# Designing a minibinder against a Nocardia terminase small subunit

The target was a terminase small subunit from Nocardia. Its binding site was a largely helical surface, with hydrophobic side chains flanked by charged ones.

Target sequence: MARKGKAAGKVTPETMAKQQRCLDLAVRGITYAEIAEHEGYSGESGARAAVHAALKRAASEAAETVRPLMIARAEKLWEHGFGVMLEGRDQQDIDMFVKGAGVADKALARLMRLHGLDEPPAVQVSVGTDLESLKRDFAKLLDAGEPIEAEVVEGGDPE

Starting binder, 84 residues: MEEEYKKYFSEEEFREILDKNLKIIPKLPSSIRIYYALFGYYVLSFFNPEYPDEAKETMKKVLEKSGYSFEEAEKKFEEKVKKR

Initially, the binder's third helix lay against target W78, F82, F97 and L108, while its fifth helix met target E79, L86 and R89. All structures and binding effects were computed from modelled interfaces rather than measured. Each candidate was made from, and compared with, the incumbent, the best design so far. Substitutions were carried forward only when a candidate replaced it.

## Candidate 1

With I24->V/K80->F, the predicted association with the target deteriorated. Binder K80 had formed a salt bridge with target E79, which phenylalanine cannot do, while binder I24 had only grazed target L141. The candidate could not be placed reliably, leaving the cause uncertain.

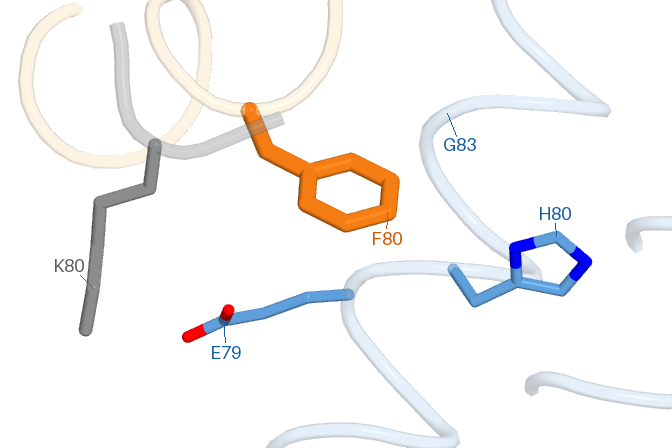
K80->F beside target E79, H80 and G83, with the old side chain gray, the new one orange and target residues blue. In every panel, a dashed line is a polar contact in that particular model; the text follows the consensus of the predictions, so the two can differ.

## Candidate 2

The N21->E/L38->F variant was predicted to be less able to bind. Binder N21 had made no lasting contact, whereas L38 had rested against target W78 and F82. Phenylalanine may have crowded those rings, but no dependable pose emerged to show it.

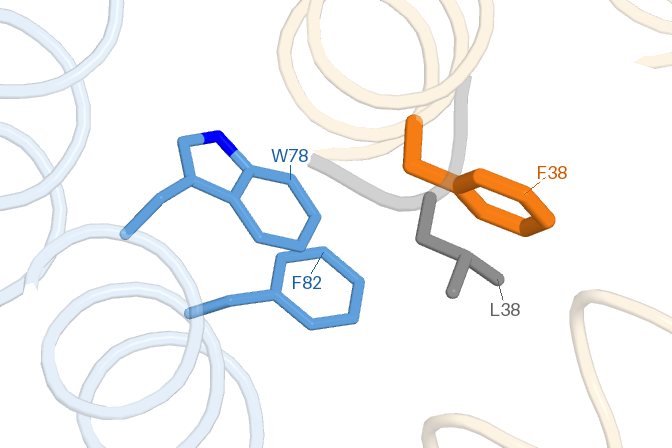
L38->F beside target W78 and F82.

## Candidate 3

Once K20->R/Y42->F/F47->I was introduced, modelled binding became weaker. Binder K20 had touched target L142, and binder F47 target I94 and F97. Y42->F removed the hydroxyl that probably supplied a hydrogen bond to target R89. The new pose was uncertain, and the effects inseparable.

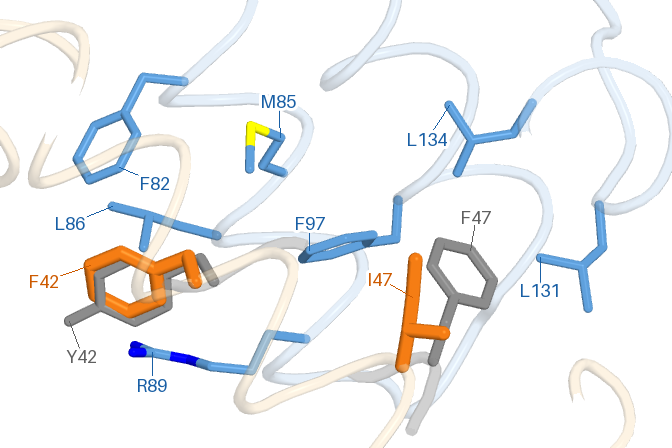
Y42->F/F47->I among target F82, L86, R89 and F97.

## Candidate 4

With Y8->L/F46->R, the computed association worsened. Binder Y8 had only brushed target L131, but F46 had lain against target R89, I94 and F97. Arginine plausibly suited neither that positive charge nor the hydrophobic patch, although its placement was unresolved.

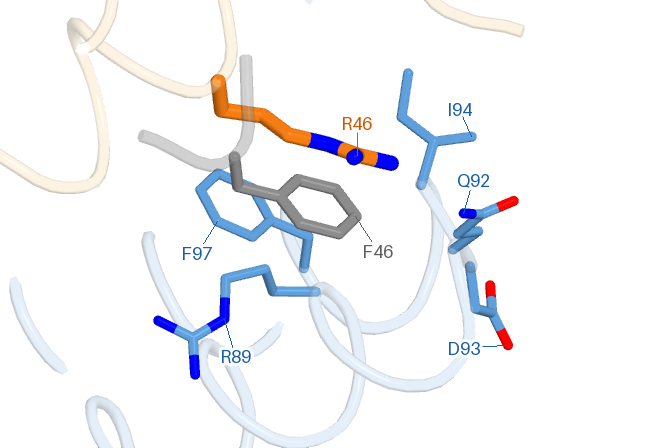
F46->R near target R89, I94 and F97.

## Candidate 5

The Y36->H/K82->R variant was predicted to bind better and became the incumbent. Binder K82 had scarcely reached target D90; R82 formed a salt bridge with it and touched target L86, despite the like charge of target R89. Binder Y36 had covered target L108 and M112, whereas H36 only skimmed L108. The new bridge was a plausible explanation, but neither substitution was tested alone.

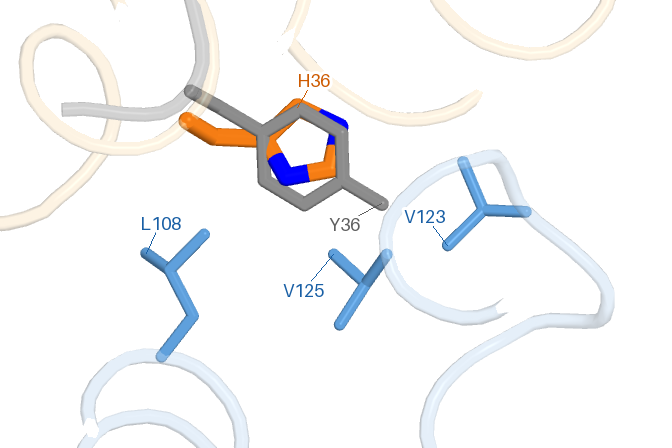
Y36->H near target L108, V123 and V125, with the old binder laid onto the new pose.

## Candidate 6

Once Y5->F/N21->L/V43->I/R82->K was introduced, predicted binding was about as tight as before. In a different pose, previously unengaged binder positions found partners: F5 met target F97 and V98, and L21 met target L108 and F138. However, binder position 43 left target F97, and K82 lost the bridge to target D90. Gains and losses may have cancelled.

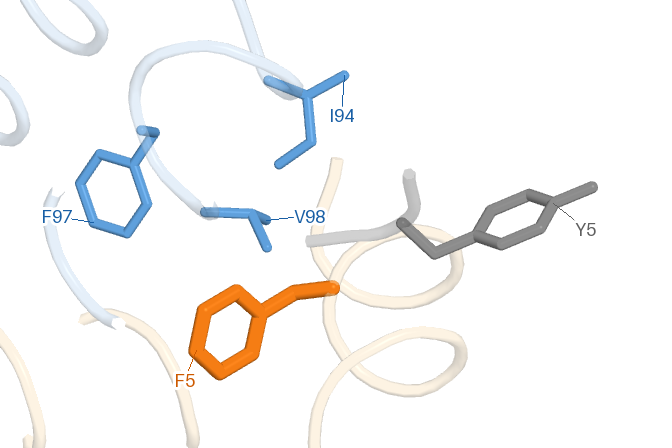
Y5->F near target I94, F97 and V98, with the old binder laid onto the new pose.

## Candidate 7

With M1->E/Y35->D/Y42->M/R82->V, the modelled association deteriorated sharply. Binder Y35 had spanned target E75, W78 and L111; in the shifted pose, D35 kept only W78. Binder V82 lost the bridge to target D90, and position 1 stayed unengaged. These losses apparently outweighed the added reach of binder M42 to target M85 and F97.

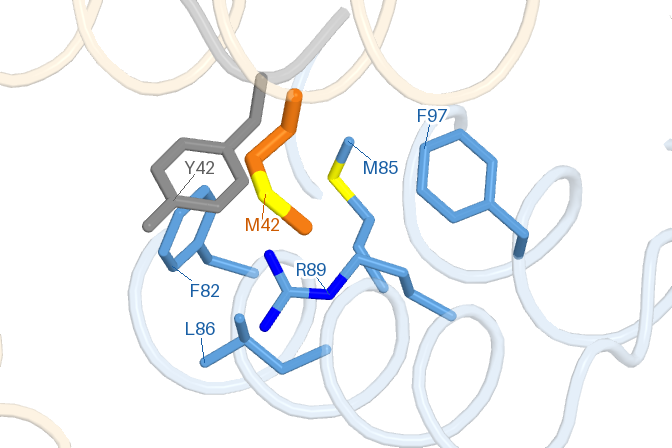
Y42->M among target F82, M85, L86, R89 and F97.

## Candidate 8

The M1->V/S31->R variant was expected to bind about equally well, so the incumbent stayed. As the pose shifted, binder position 31 exchanged a hydrogen bond to target H115 for a salt bridge with target E75, perhaps an even trade. Binder position 1 remained free.

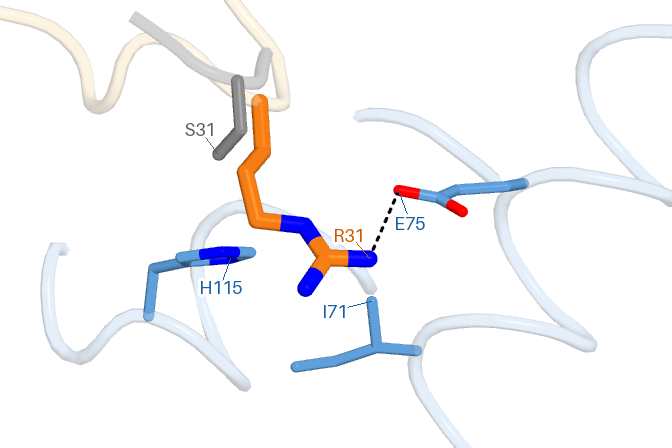
S31->R near target I71, E75 and H115, with the old binder laid onto the new pose.

## Candidate 9

Once L28->I/Y35->N/L38->W/R82->Y was introduced, predicted binding became far weaker. Binder L28 had made only glancing contacts. The other substitutions removed the binder's Y35 ring, added bulk facing target W78 and F82, and removed the charge paired with target D90. Any could have mattered, and no reliable pose distinguished them.

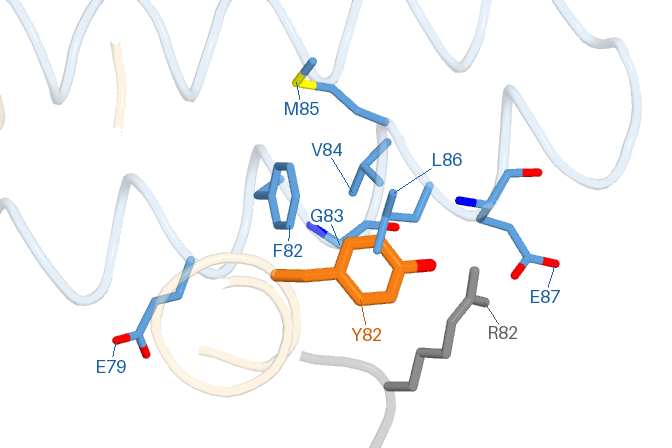
R82->Y near target F82, L86 and E87, with the variant laid onto the earlier design's pose.

## Candidate 10

With K7->Q/F46->N, the computed association fell steeply. Binder position 7 had no steady contact before or after. Binder N46 kept target R89 and F97 but lost I94. The shifted pose gained contacts elsewhere, apparently too little to compensate for replacing a hydrophobic ring with a small amide.

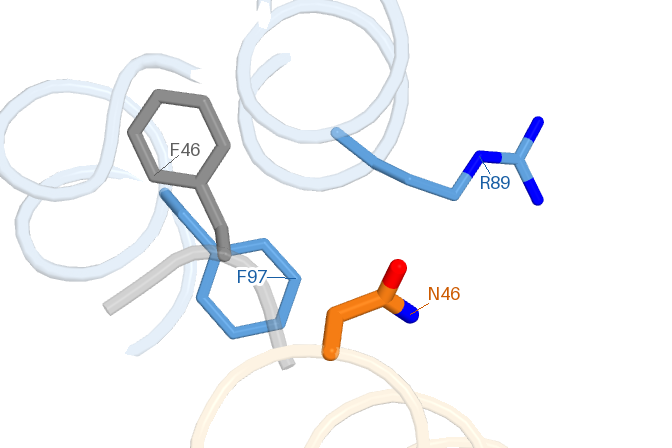
F46->N beside target R89 and F97, with the old binder laid onto the new pose.

## Candidate 11

The F9->L/F39->L/V43->I variant was predicted to bind better and replaced the incumbent. Binder L39 kept target M85, A104 and D105 but released A101 and L108. Binder I43 then met target A101, and binder H36 settled against target L108, while L9 made no steady contact. A smaller residue 39 may have let its neighbours fit more closely.

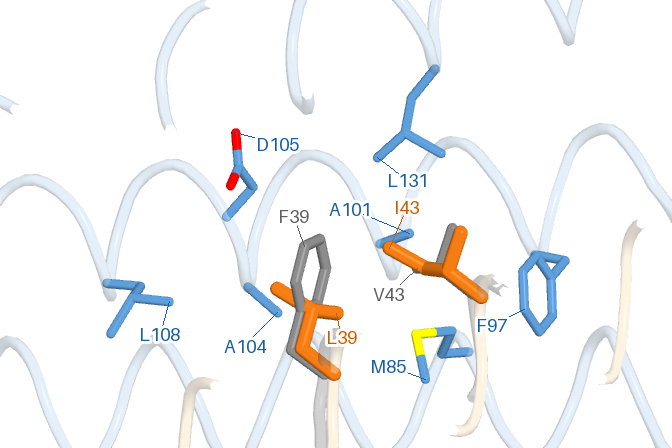
F39->L/V43->I among target M85, F97, A101, A104, D105 and L108.

## Candidate 12

Once L39->M/Y42->R was introduced, modelled binding weakened. The pose shifted, although binder M39 kept leucine's partners. Binder R42 retained target F82 and L86, lost M85 and brought a positive charge close to target R89, suggesting repulsion.

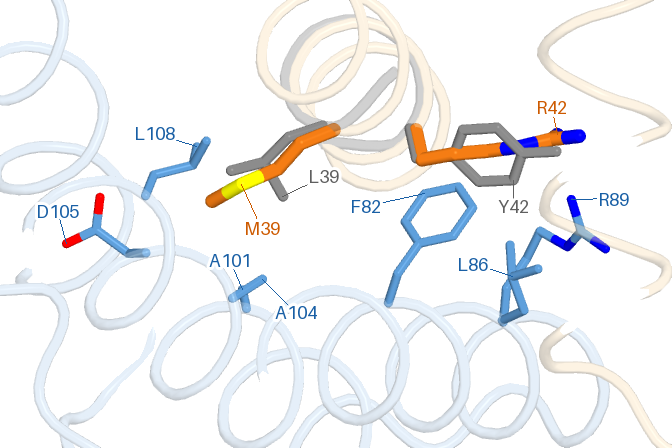
L39->M/Y42->R near target F82, L86, R89 and D105, with the old binder laid onto the new pose.

## Candidate 13

With E11->D/S31->E/I32->V/Y42->E, the predicted association improved, giving a new incumbent. Binder E42 preserved tyrosine's packing against target F82, M85 and L86, and both it and binder E78 gained salt bridges to target R89. Binder E31 touched target H115 without serine's hydrogen bond, V32 released target M112, and D11 stayed unengaged. Charge pairing plausibly helped, although no substitution was isolated.

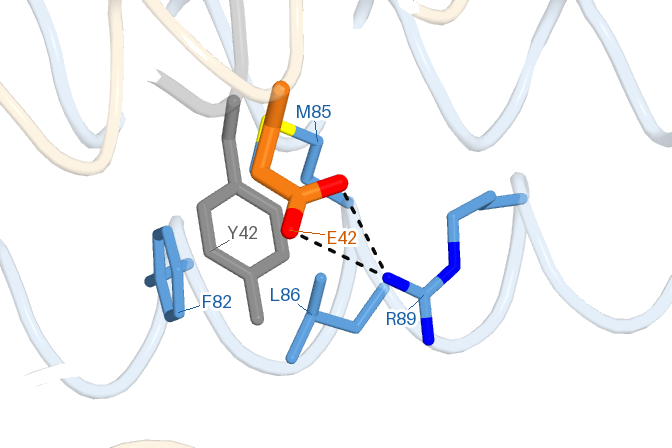
Y42->E among target F82, M85, L86 and R89.

## Candidate 14

The I24->E/L28->I/H36->R variant was expected to be far less able to bind. The pose shifted, yet binder position 24 remained marginal, and positions 28 and 36 still met target M112 and L108, respectively. The contacts did not explain so large a loss.

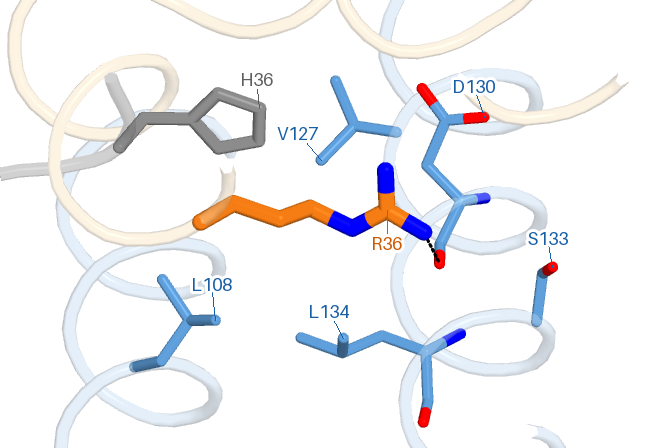
H36->R near target L108, V127, D130 and L134.

## Candidate 15

Once K20->R/L38->P/V81->I was introduced, computed binding became weaker. Binder R20 gained a salt bridge to target D137, but P38 lost target W78, and I81 lost target E79 and G83. Proline may have distorted the binder's third helix, since contacts around its start also disappeared.

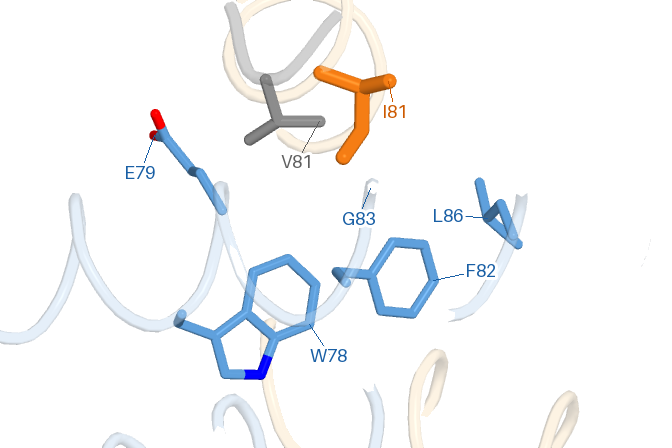
V81->I near target E79, F82 and G83.

## Candidate 16

With K20->R/V32->P/L38->F, the modelled association worsened greatly. Binder K20 had hardly touched the target, whereas V32 had sat against target L111 and H115. Proline might have disturbed that contact, and phenylalanine might have crowded target W78 and F82, but no trustworthy pose was available.

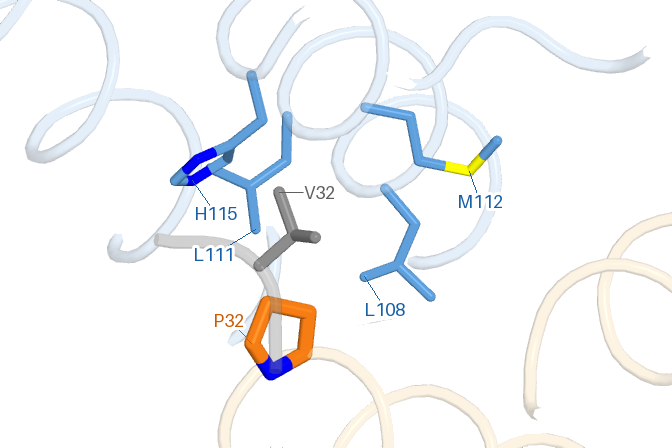
V32->P near target L108, L111, M112 and H115.

## Candidate 17

The V32->I/Y35->K/H36->Y/I43->V variant was predicted to bind much less well. Binder K35 still touched target W78 and L111 but lost tyrosine's hydrogen bond to target E75. Binder V43 gave up target A101 and L131, I32 kept its partners, and Y36 added target M112 and P121. The lost contacts and shifted pose may have outweighed the gains.

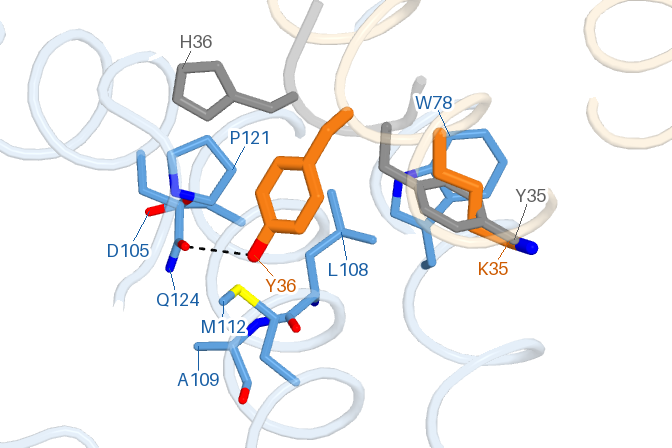
H36->Y/Y35->K near target W78, L108, M112 and P121.

## The final design

Candidate 13 was best overall and was predicted to bind far better than the start. It carried F9->L/E11->D/S31->E/I32->V/Y36->H/F39->L/Y42->E/V43->I/K82->R.

Final sequence: MEEEYKKYLSDEEFREILDKNLKIIPKLPSEVRIYHALLGYEILSFFNPEYPDEAKETMKKVLEKSGYSFEEAEKKFEEKVRKR

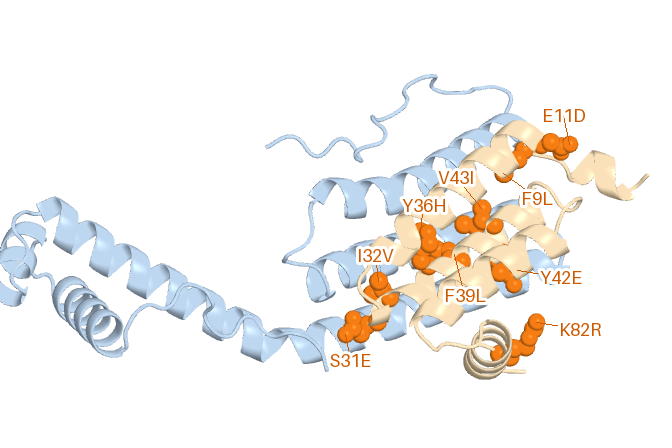
The final complex, with the target pale blue, the binder pale orange and side chains differing from the start as orange spheres.

## What this target wants

The predictions favored a largely hydrophobic face on the binder's third helix. This meant tyrosine at 35 against target E75, W78 and L111, leucine at 38 against target W78 and F82, and phenylalanine at 46 against target I94 and F97. Between them, aliphatic binder L39 and I43 covered the patch around target M85 and A101, with binder H36 beside target L108.

They also favored complementary charges: binder E42 and E78 for target R89, binder R82 for target D90, and binder K80 for target E79.

They disfavored candidates that replaced the rings at binder positions 35 or 46, enlarged 38, put proline in the third helix, or placed arginine at 36 or 42. Because substitutions always came in groups, each positional preference remained an inference.